# Antibody Fv substitutions against a SecDF P1 head subdomain

The site poses a problem of mixed chemistry: one binder must accommodate exposed hydrophobic side chains and backbone groups on a set of strands, along with charged residues on the neighbouring helices and loops. The target is a SecDF P1 head subdomain domain-containing protein from Rhodoplanes, and the sequence may represent a single domain of it. All structures and binding outcomes described here are predicted from models, not measured.

Target sequence: MRLVVLLAAGTSAAVAEPIWLEVSQAIYGTDQRSGQAVVNFILTTAGREVFARFTAENVGRRIDIRVDGRTMLRPVVREAVNGGVGQIPVATVDEGRVLARRLGAEGARLEVEAAE

Starting Fv: VH: EVQLQESGPSLVKPSQTLSLTCSVTGDSVSRGSWSWIRKFPGNKLEYMGYILSDGRTSYHPSLKSRISITRDTSKNQYYLQLNSVTTEDTATYYCASPSGDVWGAGTTVTVSS VL: DIVLTQSPATLSVTPGDSVSLSCRASQSVDRNLHWYQQKSHESPRLLIKYASTRLSGIPSRFSGSGSGTDFTLSINSVETEDFGMYFCQQDYEQPLTFGGGTKLEIK

Predicted structure:
Amino acid sequence: MRLVVLLAAGTSAAVAEPIWLEVSQAIYGTDQRSGQAVVNFILTTAGREVFARFTAENVGRRIDIRVDGRTMLRPVVREAVNGGVGQIPVATVDEGRVLARRLGAEGARLEVEAAE
Amino acid sequence: EVQLQESGPSLVKPSQTLSLTCSVTGDSVSRGSWSWIRKFPGNKLEYMGYILSDGRTSYHPSLKSRISITRDTSKNQYYLQLNSVTTEDTATYYCASPSGDVWGAGTTVTVSS
Amino acid sequence: DIVLTQSPATLSVTPGDSVSLSCRASQSVDRNLHWYQQKSHESPRLLIKYASTRLSGIPSRFSGSGSGTDFTLSINSVETEDFGMYFCQQDYEQPLTFGGGTKLEIK
Repeated sequence: MRLVVLLAAGTSAAVAEPIWLEVSQAIYGTDQRSGQAVVNFILTTAGREVFARFTAENVGRRIDIRVDGRTMLRPVVREAVNGGVGQIPVATVDEGRVLARRLGAEGARLEVEAAE
Repeated sequence: EVQLQESGPSLVKPSQTLSLTCSVTGDSVSRGSWSWIRKFPGNKLEYMGYILSDGRTSYHPSLKSRISITRDTSKNQYYLQLNSVTTEDTATYYCASPSGDVWGAGTTVTVSS
Repeated sequence: DIVLTQSPATLSVTPGDSVSLSCRASQSVDRNLHWYQQKSHESPRLLIKYASTRLSGIPSRFSGSGSGTDFTLSINSVETEDFGMYFCQQDYEQPLTFGGGTKLEIK
């Protein structure tokens, strides 16, 4: 009777498809505050709009961020991300260099999906 | 449409700090990333650095000790500060979107006694 | 740093000629090579991304090719509005660098 209306919309993880984000640029380095090796990705205008909508719809939820189908991190969305910029921590600057090259390559596959 | 316009002094003395402003219309400096690029006499271009939507920055290694890029989201502006200038910093300075498809008109700065 | 060497430094042509501008990288940049035009008294304009992808609004007489270390910008039937400076730029490796430019001028 009342049981599935709210839950079906929020619980259908098997129906969710990864959402592709178009990358404009990726830059490796170290985070100034922590010293952590990182890659910063900058989305195109189109990617920025897609990511803003995705994060707005998933506030409070854990998401997967994937490169070439491989999960890189699983953050919790604290608020909508309207700026079109994100950061991927990596173990070393050399790993950051490799990842930034991959994300900056033509046809790079940066994807997001609700994790649960 | 996105538009960028540089402003600041045209003449700066050696050892002083060069300060430039980029005014942005048609988009927000709180989104994407925003760059400074300069063109030396003789047409050599140098990518100086950028500021990201969340305030993080990245700088050309040769400038890292003297450069600062900041922003004011309420004015929709971002700024270049270059300390301890020499005559070799004489150039035309451009602000630009990170996609590279929108640049300001440029402002020429001469460093001279 | 990756050095981008553009040649020739100056290319003098008559409108209607077809030309090729060269950019050579000191190490492979894969396809992360982009082309800018800067006309007199104007700011640079991005023409081509990823060696060969023309931006919206760029005339079809402009084309790019190459990968790795050798890249070419071609202009079929140069028009009077095409005269100016042309720069290549790489974002394969930090720091991001530009070539020294080719001046396209009227003969």

HC and LC mark the binder's heavy and light chains, each numbered sequentially. In the starting model, the HC reaches target Ile27, Asn40, Ile42, Arg48, Gly83 and Gln87. The LC meets target Ile27, Tyr28, Arg97, Arg101 and the stretch from Gly104 to Glu106. Each mutant is made from, and compared with, the running best, initially the starting Fv.

## HC S33R, HC S99Y and LC L96T

Together, HC S33R, HC S99Y and LC L96T sharply reduce predicted binding. The original residues, in CDR-H1, H3 and L3, only graze the target strands: HC Ser33 at Gln25 and Ile42, HC Ser99 at Ser24, and LC Leu96 at Gln25 and Ile27. The mutant has no reliable modelled placement. Two much larger side chains may crowd the interface, but their effects cannot be separated from the loss of the leucine.

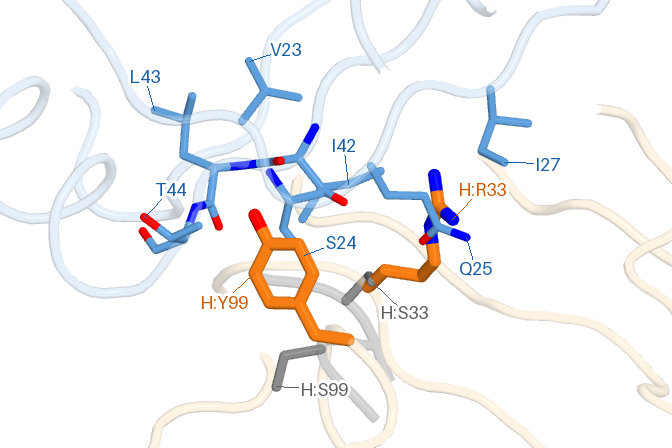
HC S99Y and S33R are overlaid on the earlier pose near target Ser24, Gln25 and Ile42, with old side chains gray, new ones orange and target residues blue. These views use one predicted model apiece and draw its polar contacts as dashes; some don't hold up in repeat predictions, and the text doesn't count them.

## LC Y50W

The LC Y50W mutant is far less likely to bind, by the model. In CDR-L2, LC Tyr50 hydrogen bonds to the backbone of target Gly104 and lies against Ala105 and Glu106. With tryptophan, the complex cannot be modelled with confidence. Indole is larger and lacks the phenolic hydroxyl, so aromatic character alone seems insufficient here.

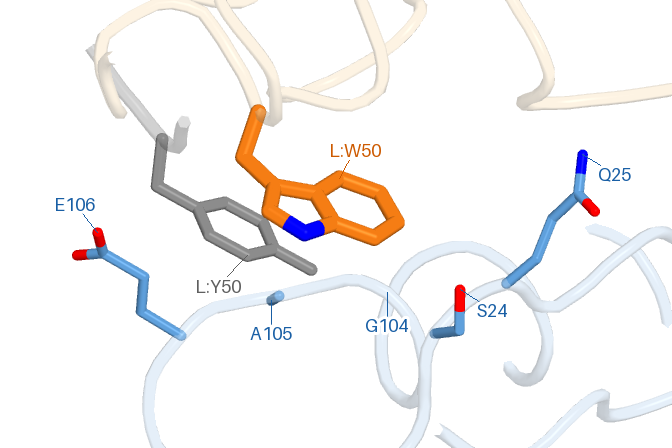
LC Y50W is shown with target Ser24, Gln25, Gly104, Ala105 and Glu106.

## LC L96Y

Predicted binding falls steeply with LC L96Y. The leucine makes only glancing contact with target Gln25 and Ile27, and the tyrosine mutant finds no dependable pose. Light contact evidently need not mean spare room, and a rigid ring may not fit here.

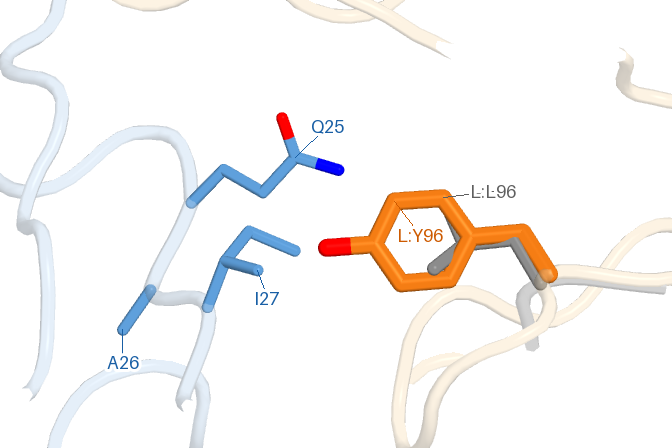
LC L96Y is overlaid on the earlier pose beside target Gln25, Ala26 and Ile27.

## HC Y50E, D54P and R56S

Combining HC Y50E, D54P and R56S in CDR-H2 greatly reduces predicted binding. HC Tyr50 rests on target Ile27, HC Arg56 hydrogen bonds to target Asn40 and Gln87, and HC Asp54 has no consistent partner. No trustworthy complex emerges for the mutant. A carboxylate beside isoleucine, a proline-constrained loop and a serine too short to replace arginine could each contribute.

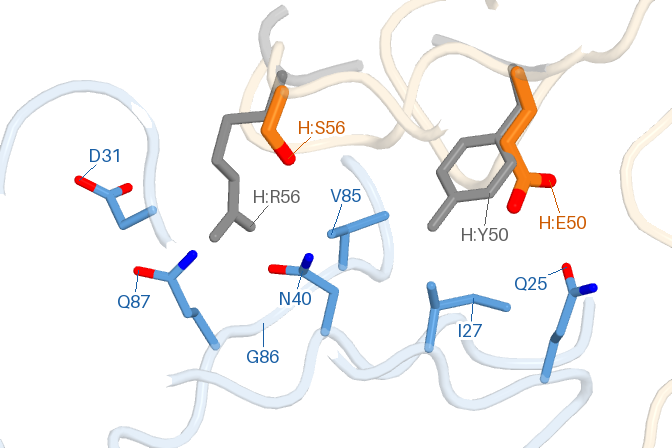
HC R56S and Y50E are overlaid on the earlier pose near target Ile27, Asn40 and Gln87.

## LC D30S

LC D30S improves predicted binding. The CDR-L1 aspartate has no stable contact, whereas serine sits against target Arg101. Elsewhere, HC Ser53 meets target Val85, LC Tyr50 hydrogen bonds to the target Ser24 backbone, and LC Asp91 to target Gln25. Salt bridges from HC Asp27 to target Arg48 and from LC Arg31 to target Glu106 disappear, as does the hydrogen bond from LC Asn32 to target Gly104.

A small neutral residue may let the Fv settle differently, even though an acid might seem the natural partner for arginine. This mutant becomes the running best.

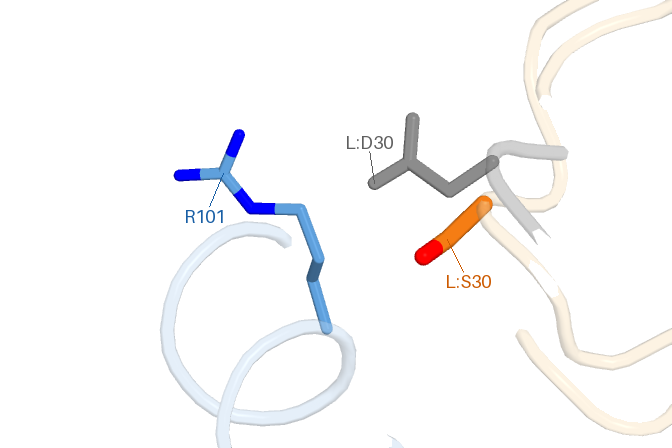
LC D30S is shown beside target Arg101, with the old binder overlaid on the new pose.

## HC R56G, LC R31S and LC L96I

The mutant carrying HC R56G, LC R31S and LC L96I is less likely to bind, by the model. In the running best, HC Arg56 pairs with target Asp31 and lies against Gln87, LC Arg31 brushes target Glu106, and LC Leu96 contacts target Ile27. The mutant adopts another pose, in which HC Gly56 skims target Arg53 and neither new LC residue has a steady partner. Losing the salt bridge or the leucine's fit could matter, but neither is tested alone.

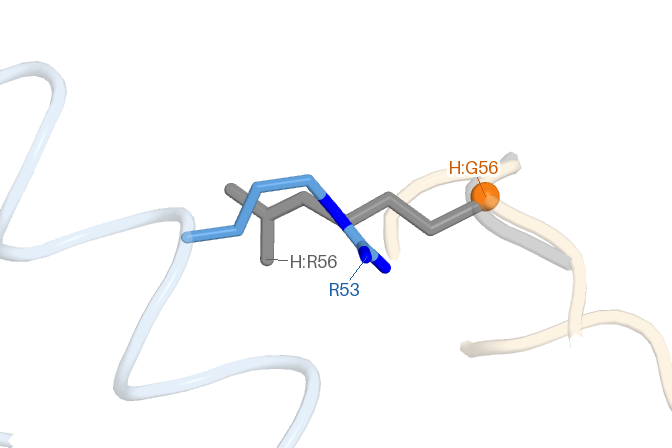
HC R56G is shown near target Arg53, with the old binder overlaid on the new pose.

## LC Y92L

Predicted binding is essentially unchanged by LC Y92L. Both residues at this CDR-L3 position form a main-chain hydrogen bond with target Tyr28 and lie against Ala100 and Arg101. Leucine gives up the tyrosine's contact with target Arg97, including a hydrogen bond to its backbone, which appears dispensable. The running best keeps tyrosine.

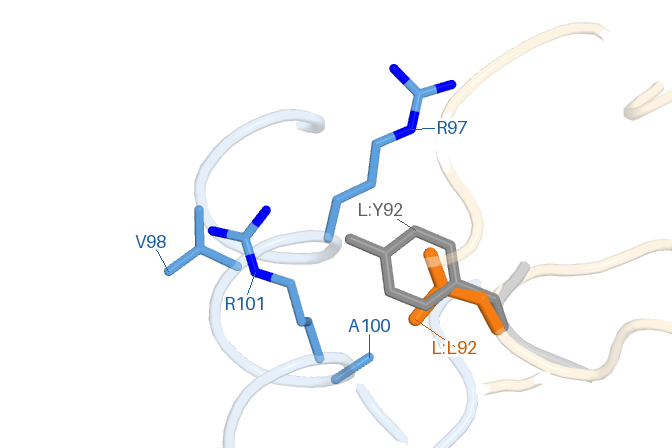
LC Y92L is shown with target Arg97, Val98, Ala100 and Arg101.

## LC D91S, Y92L and Q94N

With LC D91S, Y92L and Q94N together, predicted binding is improved. LC Ser91 trades the aspartate's hydrogen bond to target Gln25 for light contact with Gln25, Ala26 and Ile27. LC Leu92 again keeps target Tyr28, Ala100 and Arg101 while releasing Arg97. LC Asn94 preserves the main-chain bond to target Tyr28 but drops the glutamine's contacts with Gly29 and Thr30. Meanwhile, HC Tyr50 gains a hydrogen bond to target Asn40, and HC Tyr59 reaches target Gln32.

A less bulky CDR-L3 may let the HC seat better. Because Y92L alone is neutral, the gain probably needs at least one of its companions. All three are carried forward.

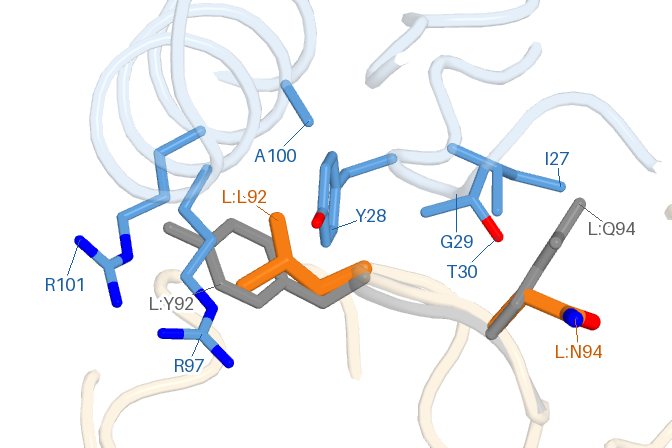
LC Y92L and Q94N are shown with target Tyr28, Gly29, Thr30, Arg97, Ala100 and Arg101.

## HC S58H, HC P98L and LC E93D

The combination of HC S58H, HC P98L and LC E93D leaves predicted binding about level. HC His58 extends the serine's faint contact with target Gln32 to Thr30 and Asn40. HC Leu98 meets target Ile42 and hydrogen bonds through its backbone to Gln25, which proline only grazes. LC Asp93 retains the glutamate's contact with target Tyr28 and salt bridge to Arg97.

HC Asp27 and Arg31 gain polar contacts at target Arg48 and Glu49, while HC Gly32 loses its bond to target Gly83 and HC Tyr50 loses target Ile27 and Asn40. Gains and losses may cancel, and the running best stands.

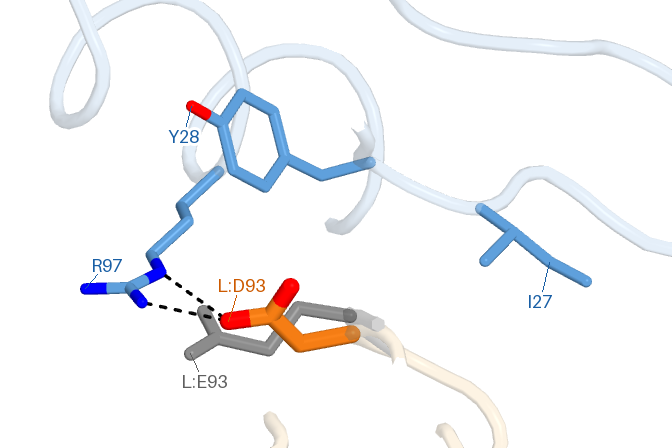
LC E93D is shown with target Ile27, Tyr28 and Arg97.

## LC E93R

LC E93R makes binding far less likely, by the model. Glutamate lies against target Tyr28 and pairs with Arg97, whereas arginine turns up beside target Glu22 and Ala46 in a different pose. Charge reversal probably turns attraction to Arg97 into repulsion, and a new salt bridge to Glu22 does not compensate.

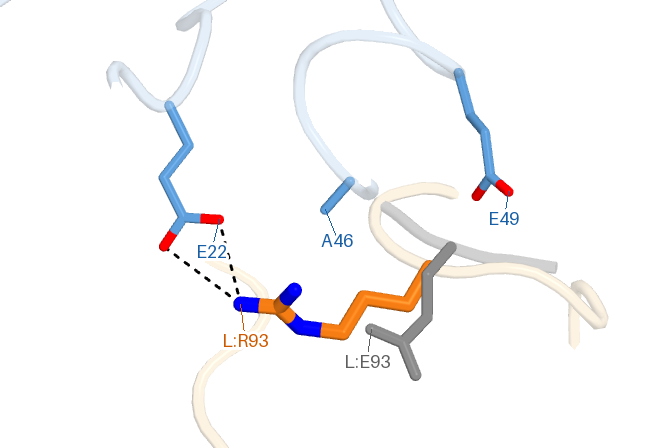
LC E93R is shown with target Glu22, Ala46 and Glu49, with the old binder overlaid on the new pose.

## LC R31H

Predicted binding is reduced by LC R31H. Neither arginine nor histidine holds a persistent target contact at this CDR-L1 position. LC Gln27 gains a hydrogen bond to target Arg97, and HC Tyr50 loses its bond to target Asn40. Any effect seems indirect, and the local contacts do not explain it.

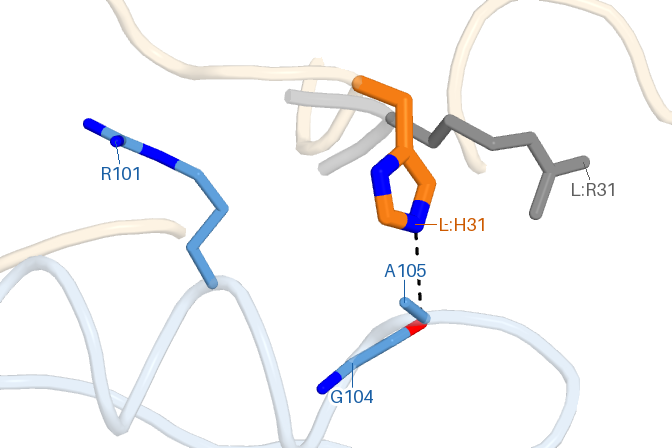
LC R31H is shown near target Arg101, Gly104 and Ala105.

## HC S53I

HC S53I causes a large drop in predicted binding. The CDR-H2 serine nestles against target Gly83 and hydrogen bonds to its backbone, while the isoleucine mutant yields no credible pose. Glycine leaves its backbone accessible to a small polar partner, a role that a branched hydrocarbon probably cannot fill.

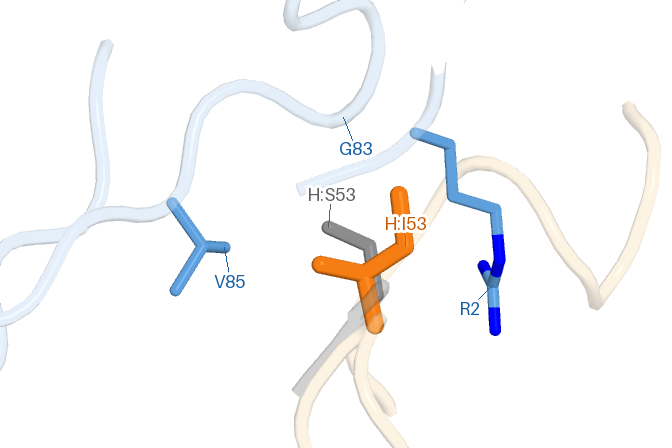
HC S53I is shown with target Arg2, Gly83 and Val85.

## LC L92Y

Restoring tyrosine with LC L92Y reduces predicted binding. It keeps the leucine's contacts with target Tyr28, Ala100 and Arg101 and regains those with Arg97, but HC Tyr50 loses its hydrogen bond to target Asn40. Since the two residues are equivalent in the earlier background, the preference for leucine appears to depend on LC Ser91, Asn94 or both.

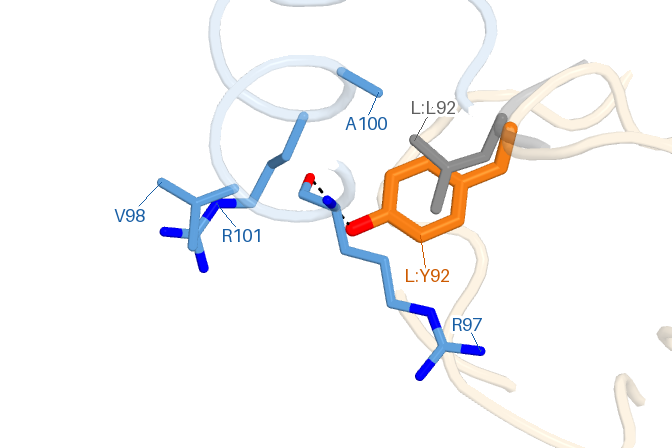
LC L92Y is shown with target Arg97, Val98, Ala100 and Arg101.

## LC E93I

With LC E93I, predicted binding is greatly reduced. Isoleucine cannot reproduce the glutamate's salt bridge to target Arg97, and the model settles on no convincing complex. Alongside the arginine result and the contacts that aspartate retains, this suggests that the position needs negative charge, beyond simple packing against target Tyr28.

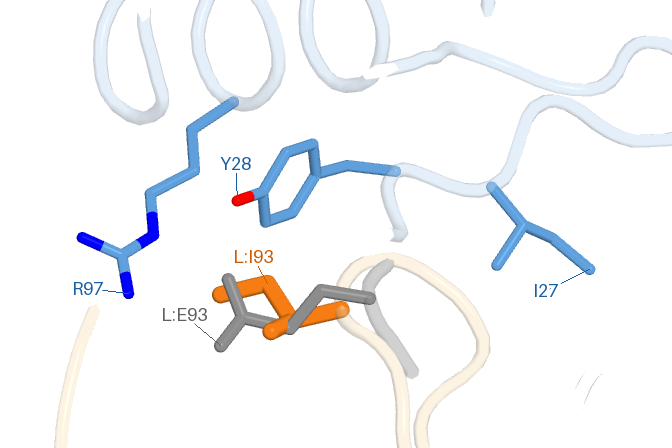
LC E93I is overlaid on the earlier pose beside target Ile27, Tyr28 and Arg97.

## HC Y50Q

HC Y50Q is much less likely to bind, by the model. Tyrosine covers target Ile27 and hydrogen bonds to Asn40, whereas glutamine only skims Ile27 and Ile42. HC Arg56 picks up a bond to target Asn40, and HC Tyr59 loses target Gln32. A flexible amide seems a poor replacement for the ring's broad surface, consistent with the earlier mutant containing HC Y50E.

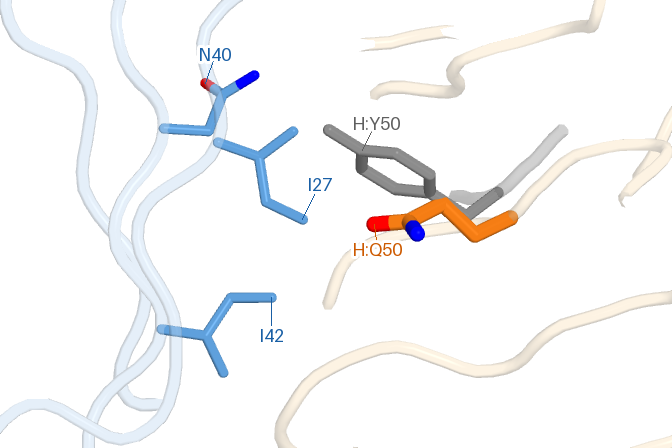
HC Y50Q is shown with target Ile27, Asn40 and Ile42.

## HC R31D

Predicted binding declines with HC R31D. The CDR-H1 arginine lies against target Arg48 despite their like charges, and aspartate keeps that contact while adding a salt bridge. The contacts therefore do not account for the decline, and an apparently better charge match proves an unreliable guide.

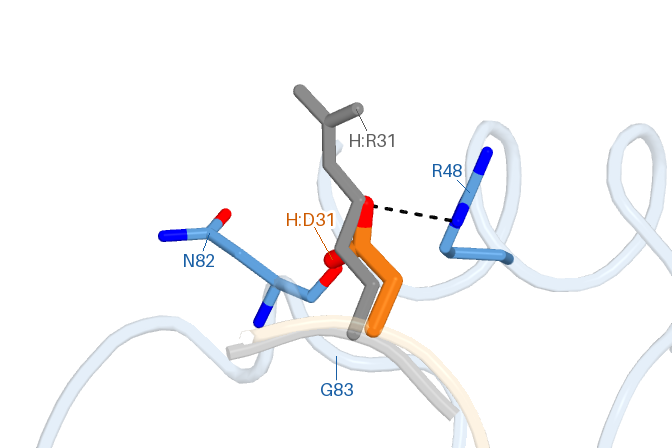
HC R31D is shown with target Arg48, Asn82 and Gly83.

## HC P98L

On its own, HC P98L improves predicted binding. The CDR-H3 proline scarcely reaches target Gln25, whereas leucine packs against target Ile42. HC Asp27 regains its salt bridge to target Arg48, and HC Arg31 adds a backbone hydrogen bond to Arg48 and a salt bridge to Glu49. HC Gly32 loses its bond to target Gly83, and HC Tyr50 loses target Ile27 and Asn40.

Hydrophobic contact and a freer backbone plausibly outweigh these losses. In the earlier combination, HC S58H, LC E93D or both apparently mask the benefit. This mutant becomes the running best.

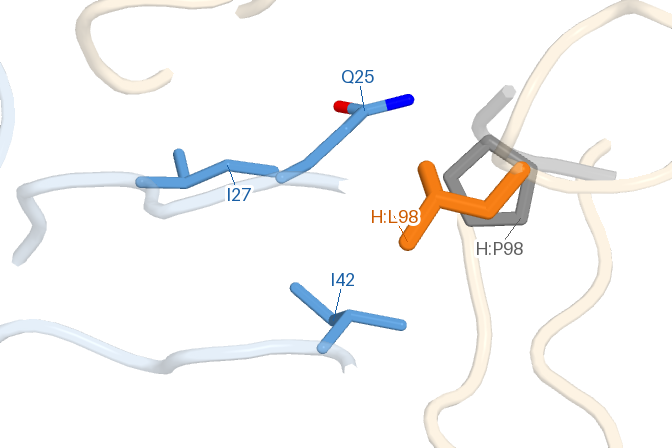
HC P98L is shown with target Gln25, Ile27 and Ile42.

## The best design

The best design overall carries HC P98L with LC D30S, D91S, Y92L and Q94N. Its interface is modelled with confidence, and its predicted binding is greatly improved over the start.

Final Fv: VH: EVQLQESGPSLVKPSQTLSLTCSVTGDSVSRGSWSWIRKFPGNKLEYMGYILSDGRTSYHPSLKSRISITRDTSKNQYYLQLNSVTTEDTATYYCASLSGDVWGAGTTVTVSS VL: DIVLTQSPATLSVTPGDSVSLSCRASQSVSRNLHWYQQKSHESPRLLIKYASTRLSGIPSRFSGSGSGTDFTLSINSVETEDFGMYFCQQSLENPLTFGGGTKLEIK

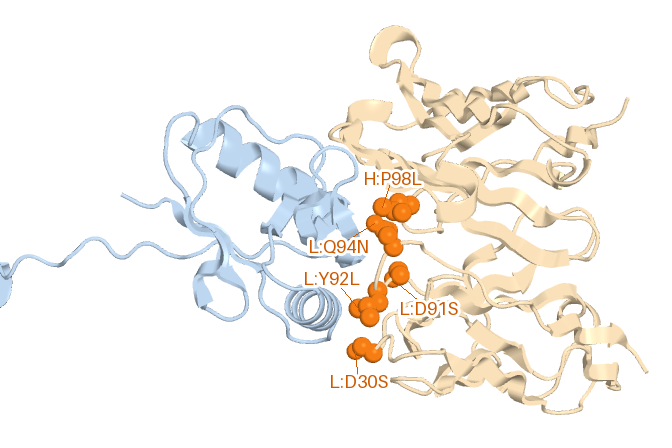
The whole final complex is shown with the target pale blue, the binder pale orange and side chains that differ from the start as orange spheres.

## What the target wants from a binder

The predictions favor a compact CDR-L3, with LC Leu92 and Asn94 bonding through their backbones to target Tyr28 and an acid at LC 93 facing target Arg97. They favor leucines on the strands: LC Leu96 at target Ile27, and HC Leu52 and Leu98 at target Ile42. Small serines suit HC 53 against target Gly83 and LC 30 against target Arg101.

The models also support keeping LC Tyr50 near target Ser24 and Gly104, HC Arg56 at target Asn40 and Gln87, and HC Asp27 and Arg31 at target Arg48 and Glu49. HC Tyr50 is preferred to glutamine, although that comparison predates the loss of its contacts in the final model.

The predictions disfavor larger rings at LC 50 and 96, hydrophobic bulk at HC 53, histidine at LC 31, and a basic or nonpolar residue at LC 93. They also caution against choosing a residue solely to add a contact or oppose a nearby charge, as tyrosine at LC 92 and aspartate at HC 31 illustrate.